The target was the XisI protein from Bacteroidota, with the sequence: MEKVKKYQKIILQVLEEYASIKSPFMPEVENLIIADTKNHHYQLVRMGWYKDRHVHYTVFHFDILDNKVWIQENRTDVKIDEELIEAGIAAKDICSGMEHPAMRRLVEGARA

The starting minibinder was: MTRRERIELRQEYFIAFVEALAEAARERVPDATRDDVVALLLALAQSDGFPAPPSEPPGPDEPYAYGGISIEELAAMIERRLRQ

In silico complex, binder last:
Amino acid sequence: MEKVKKYQKIILQVLEEYASIKSPFMPEVENLIIADTKNHHYQLVRMGWYKDRHVHYTVFHFDILDNKVWIQENRTDVKIDEELIEAGIAAKDICSGMEHPAMRRLVEGARA
Amino acid sequence: MTRRERIELRQEYFIAFVEALAEAARERVPDATRDDVVALLLALAQSDGFPAPPSEPPGPDEPYAYGGISIEELAAMIERRLRQ
Repeated sequence: MEKVKKYQKIILQVLEEYASIKSPFMPEVENLIIADTKNHHYQLVRMGWYKDRHVHYTVFHFDILDNKVWIQENRTDVKIDEELIEAGIAAKDICSGMEHPAMRRLVEGARA
Repeated sequence: MTRRERIELRQEYFIAFVEALAEAARERVPDATRDDVVALLLALAQSDGFPAPPSEPPGPDEPYAYGGISIEELAAMIERRLRQ
């Protein structure tokens, strides 16, 4: 779908910008982009070593499902939904996977 | 401001937060180091369900905190880890 390809490009661009800036204090930790472009799962993962401590955790996880971008994980205090909108994703097409679907329908019904 | 510039500013805030926490930790354990701070924050960042590390300055009347945990409580956590 043309919308899906547009959103995929935006997601990867945003992830690349975050991945390009190195973490302070941790030169042996890398920012990895892991992308399943067939099923539309996109992650930014920090992986490596801080001194003798293993580092491995997901920073962002986005899915594209039903022509919408689902924010499934955000381990930052960044308002990543606002950044995705700024980058060109329609606000109505952003969904939070960290909120139960029943609560989403309640809010949408109130705005109708 | 560009997204890259915002990311860089967030890193500057995080560095300042680490320094503030290191100072608070040294009030409890004079030998506490920046490494002790980073080690705690990394352990928390990797914990399931724990909030994101701080990357924005607090409001004018708001103290430094991490996921609702005060800097004094974080310093106490560092002290406990060093005493194990």

All structures here were computed, and each gain or loss in binding reflects how a model rated the predicted interface, not a measurement.

The first design, with phenylalanine in place of Ile15, was predicted to bind worse than the starting binder, which remained the reference. From the binder's first helix, either side chain lay against the target's Pro24 and Phe25. But the binder's Val18 and Val38 lost touch with Phe25, so the larger ring may have crowded them out.

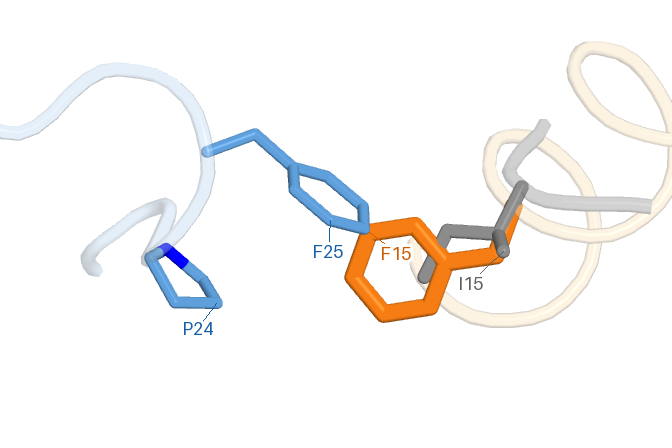
Phenylalanine (orange) in place of Ile15 (gray), beside the target's Pro24 and Phe25 (blue). The close-ups each come from a single predicted structure, whose polar contacts are dashed; the discussion ignores those that don't recur across predictions.

Proline in place of Arg10, together with alanine in place of Leu44, ranked far worse. Arg10 had formed a salt bridge with the target's Asp77 and leaned on Val78, while Leu44 only grazed the target's Arg75. The model could not place this binder reliably, though a lost charge pair and a proline within a helix were both plausible causes.

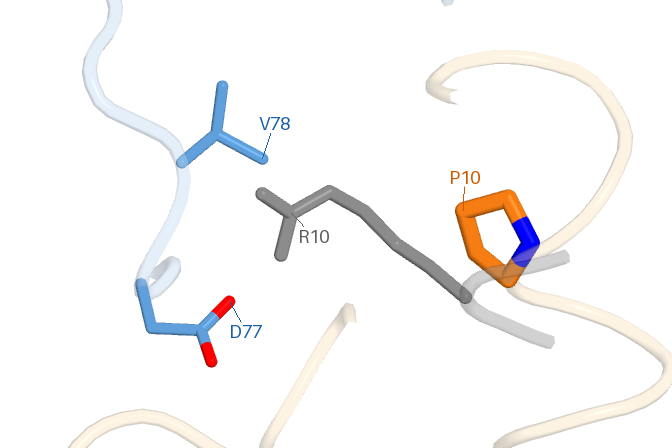
Proline in place of Arg10, with the target's Asp77 and Val78.

With isoleucine in place of Ala45 and leucine in place of Ala52, predicted binding was far stronger. In the second helix, Ile45 kept alanine's contact with the target's Tyr57 and its backbone hydrogen bond to Arg75. In the following loop, Leu52 left the target's Thr76 and Asp77 to settle against Tyr57, Val59 and Arg75, bonding backbone to backbone with that arginine. Larger hydrophobic side chains probably covered this patch more fully, though neither change was tested alone. This design became the reference.

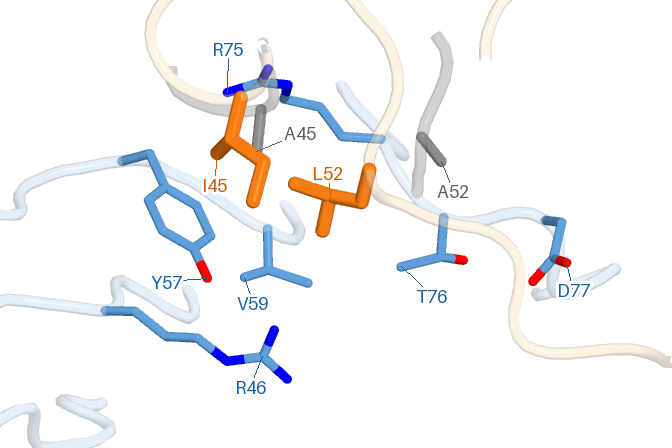
Leucine in place of Ala52 and isoleucine in place of Ala45, near the target's Tyr57, Val59 and Arg75.

Arginine in place of Glu8 and glutamate in place of Asp35 left predicted binding about the same, and neither was kept. Arg8 only brushed the target's Ile21, where Glu8 had rested. Glu35 gave up packing against the target's Tyr50 and Lys51 but formed a salt bridge with the lysine, perhaps an even trade.

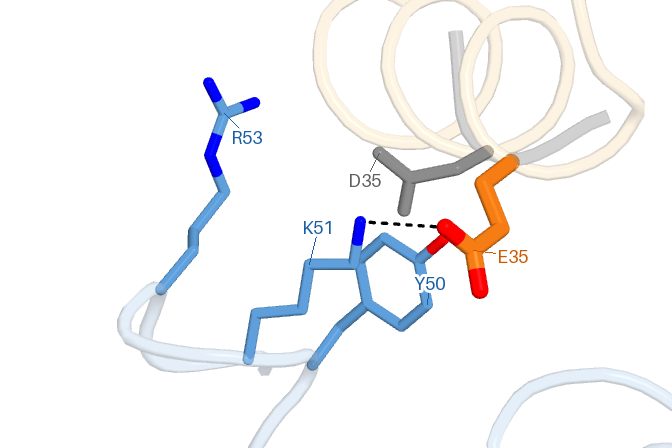
Glutamate in place of Asp35, by the target's Tyr50 and Lys51.

Tryptophan in place of Leu42 made a far poorer predicted binder. This second-helix position still touched the target's Met26, Tyr50 and Val55, and now Tyr57 too. However, the binder's Gln46 lost its hydrogen bond to the backbone of the target's His56, suggesting that the bulky ring disturbed the fit one turn along.

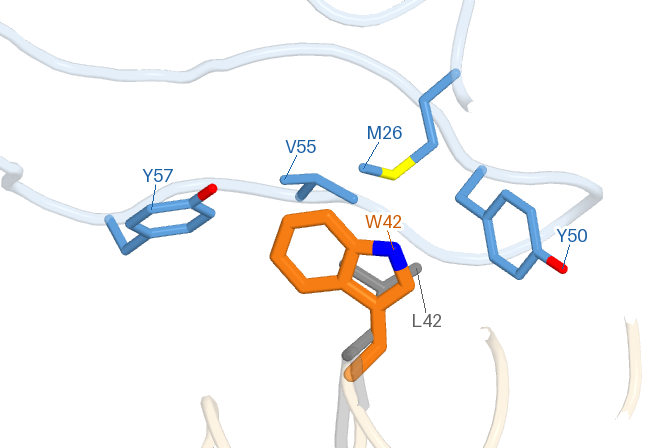
Tryptophan in place of Leu42, among the target's Met26, Tyr50, Val55 and Tyr57.

The next design carried threonine in place of Ile7 and asparagine in place of Phe14, and was predicted to bind much more weakly. Ile7 had spanned the target's Glu17, Tyr18 and Ile21, whereas threonine reached only Ile21. Asn14 lost most of phenylalanine's contact with the target's Pro24 and Phe25. Stripping hydrophobic surface from the first helix was the likely cost.

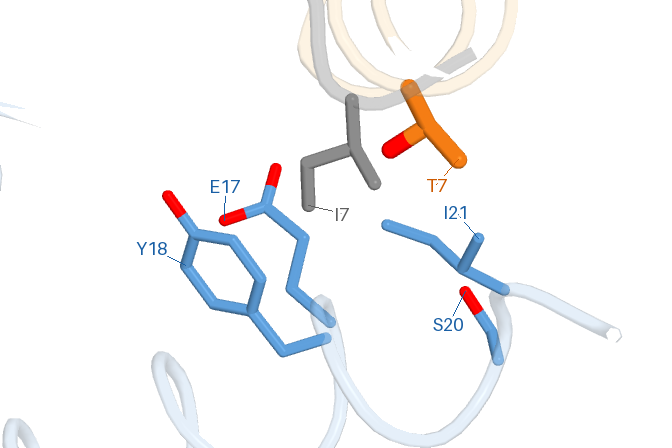
Threonine in place of Ile7, facing the target's Glu17, Tyr18 and Ile21.

Leucine in place of Asp35, paired with phenylalanine in place of Leu42, also ranked far worse. No dependable arrangement of the complex emerged. Leucine's side chain could not replace aspartate's hydrogen bond to the target's Tyr50, and a ring at binder position 42 may again have fitted poorly.

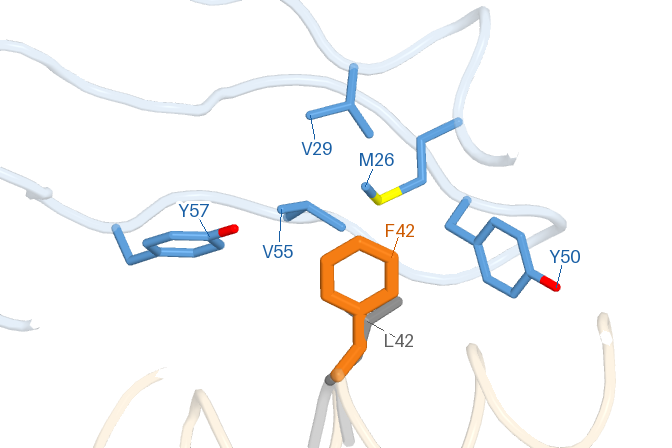
Phenylalanine in place of Leu42, with the target's Met26, Tyr50 and Val55.

Glutamate in place of Arg10 and lysine in place of Asp35 made predicted binding far weaker. The binder's placement was again uncertain. In the reference arrangement, these reversals would have put like charges together, Glu10 by the target's Asp77 and Lys35 by the target's Lys51, so repulsion was a reasonable guess.

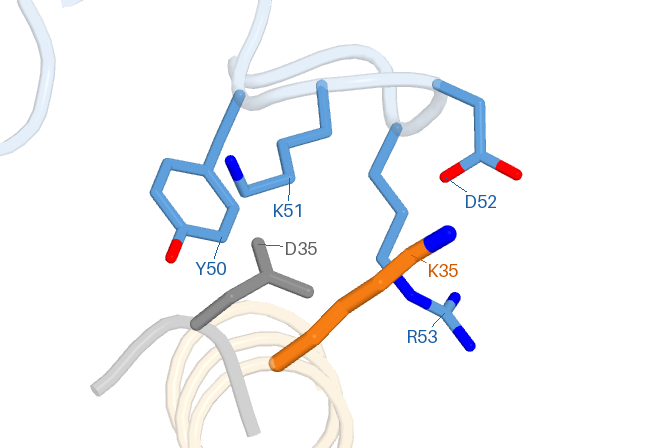
Lysine in place of Asp35, with the target's Tyr50, Lys51 and Arg53.

A design with threonine in place of Phe14 was predicted to bind better and became the reference. The ring had lain against the target's Pro24 and Phe25, while threonine scarcely reached Phe25. The binder's Leu42 picked up the target's Arg53, but the contacts did not clearly explain the gain. Since the ring proved dispensable, the earlier paired loss may have come from threonine at position 7, or from asparagine specifically at 14.

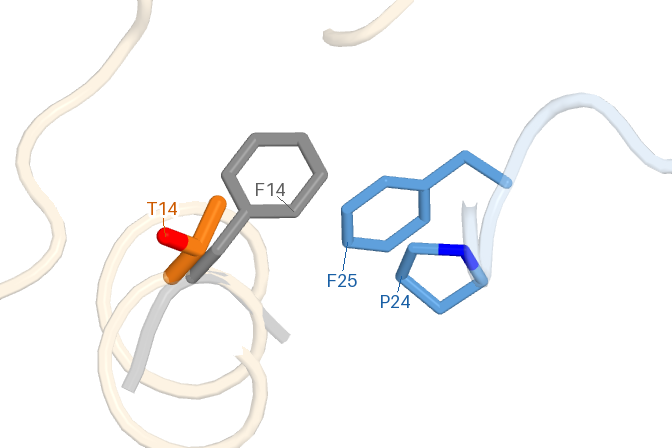
Threonine in place of Phe14, near the target's Pro24 and Phe25.

Proline in place of Gln46, with tryptophan in place of Pro51, gave a much poorer predicted binder. Gln46 had hydrogen-bonded to the target's backbone at His54 and His56 and rested on Val55 and Tyr57. Proline held no consistent contact and may have distorted the helix. Trp51 reached the target's Thr76, but its neighbors Phe50 and Leu52 lost contacts with the target's Arg75.

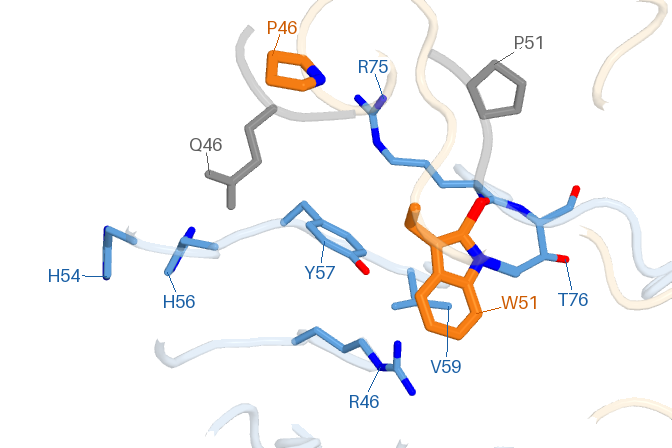
Proline in place of Gln46 and tryptophan in place of Pro51, with the target's His54, His56, Arg75 and Thr76.

Methionine in place of Leu42 ranked worse. Leucine had touched the target's Tyr50, Arg53 and Val55 in this reference, whereas methionine met Met26 and Val55. Taken with the aromatic replacements, this suggested that the site preferred leucine's compact, branched shape over hydrophobic character alone.

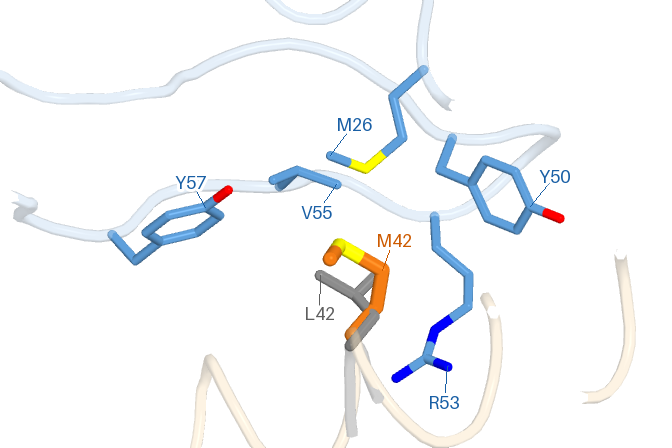
Methionine in place of Leu42, among the target's Met26, Tyr50, Arg53 and Val55.

With tyrosine in place of Glu56, the design ranked about level, and the reference stood. This loop position exchanged a backbone hydrogen bond to the target's Asp77 for packing against Asp77 and Val78. Meanwhile, the binder's Arg10 switched its salt bridge from the target's Asp77 to Glu83, so gains and losses may have canceled.

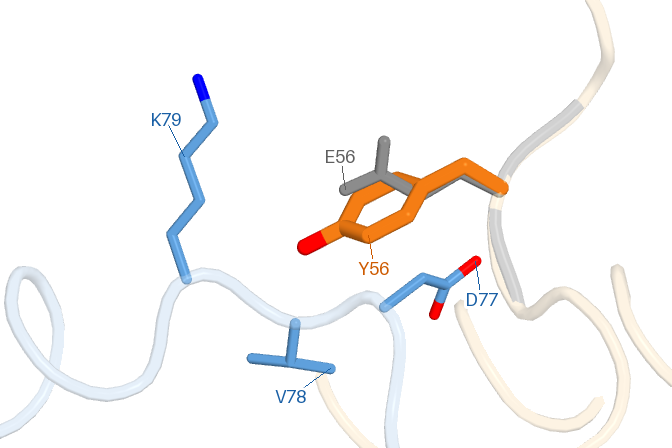
Tyrosine in place of Glu56, beside the target's Asp77 and Val78.

Phenylalanine in place of Pro54, in the same loop, was predicted to bind far worse. Proline had hardly met the target's Asp77, and the new ring reached Tyr18 and Val78. Yet the binder's Arg4, Glu8 and Leu42 lost contacts with the target's Glu17, Ile21 and Arg53, respectively. Perhaps proline had held the loop in shape, or the ring pushed the binder aside.

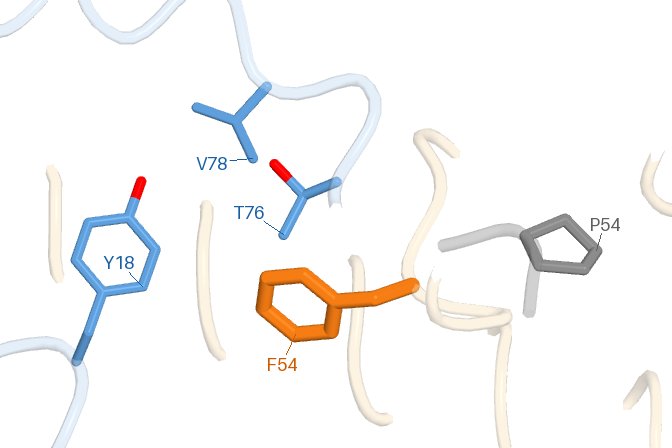
Phenylalanine in place of Pro54, near the target's Tyr18 and Val78, with the old binder overlaid on the new pose.

Isoleucine in place of Val38 and tryptophan in place of Phe50 produced a better predicted binder, and both were carried forward. Ile38 touched the target's Phe25 and Tyr50 as valine had, and the binder's Trp50 kept the backbone hydrogen bond to the target's Arg75. The binder's Asp35 gained packing against the target's Tyr50. A snugger fit was possible, but such similar contacts could not show which change mattered.

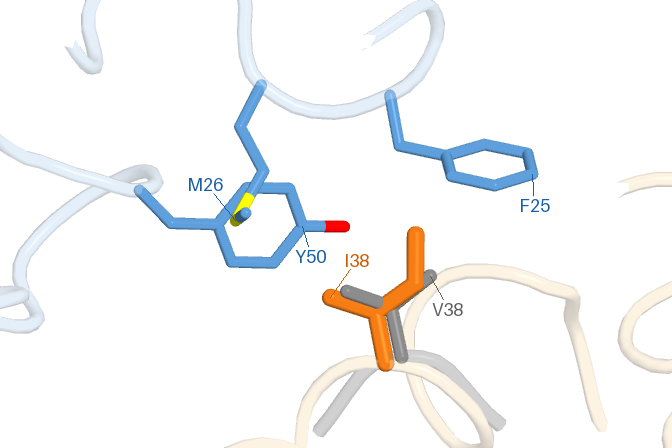
Isoleucine in place of Val38, by the target's Phe25, Met26 and Tyr50.

Glutamine in place of Asp35, combined with tyrosine in place of Ile45, ranked far worse than that new reference. Gln35 kept contact with the target's Lys51 but lost Tyr50, hydrogen bond included. Tyr45 lay against the target's Tyr57 and Arg75 and bonded to Thr58's backbone, but lost the backbone hydrogen bond to Arg75. Either loss could have been responsible.

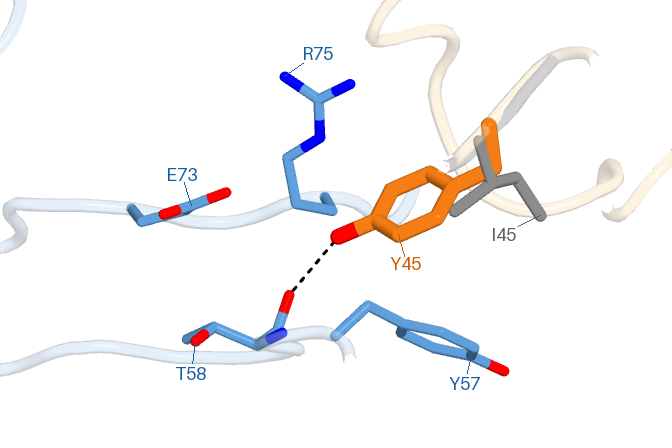
Tyrosine in place of Ile45, with the target's Tyr57, Thr58 and Arg75.

With threonine in place of Gln46 and glutamate in place of Trp50, predicted binding was much weaker. Threonine, probably too short, lost the hydrogen bonds to the target's His54 and His56 and only skimmed Tyr57. Glu50 retained the backbone bond to the target's Arg75, although exchanging a ring for a charge may also have hurt.

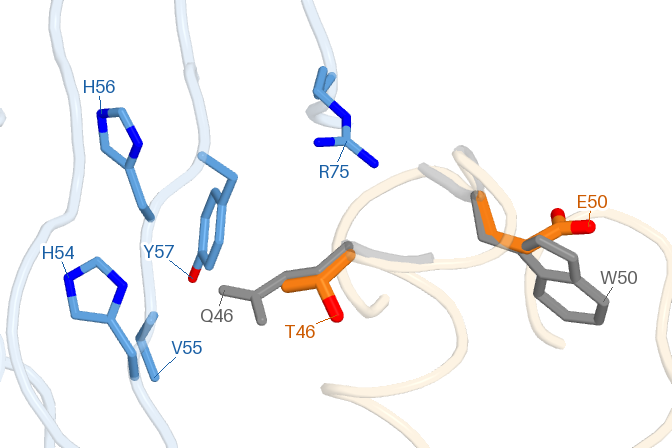
Threonine in place of Gln46 and glutamate in place of Trp50, with the target's His54, His56, Tyr57 and Arg75.

The best design overall thus carried Thr14, Ile38, Ile45, Trp50 and Leu52. It was predicted to bind far more tightly than the start, through a confidently modelled interface. Its sequence was: MTRRERIELRQEYTIAFVEALAEAARERVPDATRDDVIALLLALIQSDGWPLPPSEPPGPDEPYAYGGISIEELAAMIERRLRQ

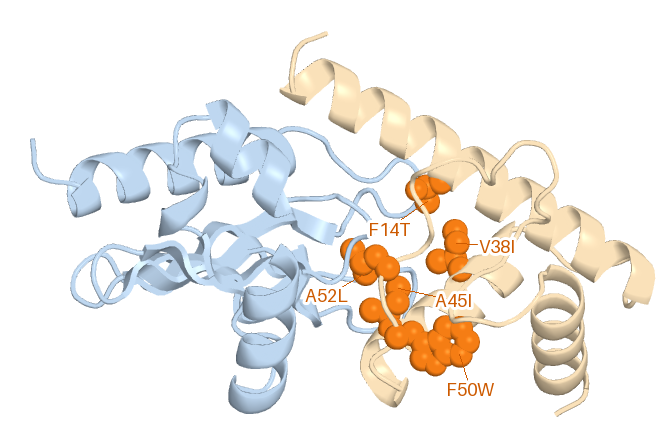
The whole final complex, with the target pale blue, the binder pale orange and side chains that differ from the start as orange spheres.

So what did this target want from a binder? The predictions favored branched hydrophobic side chains: Ile45 and Leu52 around the target's Tyr57, Ile15 and Ile38 around its Phe25, Leu42 between its Tyr50 and Val55, and Ile7 along its Tyr18 and Ile21. They also favored keeping backbone hydrogen bonds to the target's Arg75 and, on the evidence of paired changes, particular polar partners: Arg10 for the target's Asp77, an acid at 35 for its Tyr50 and Lys51, and Gln46 for its backbone at His54 and His56. Binder position 14 needed no ring. The predictions argued against aromatic bulk at binder positions 15, 42 and 54, methionine at 42, and designs that put proline into the contacting helices or reversed the charges at 10 and 35.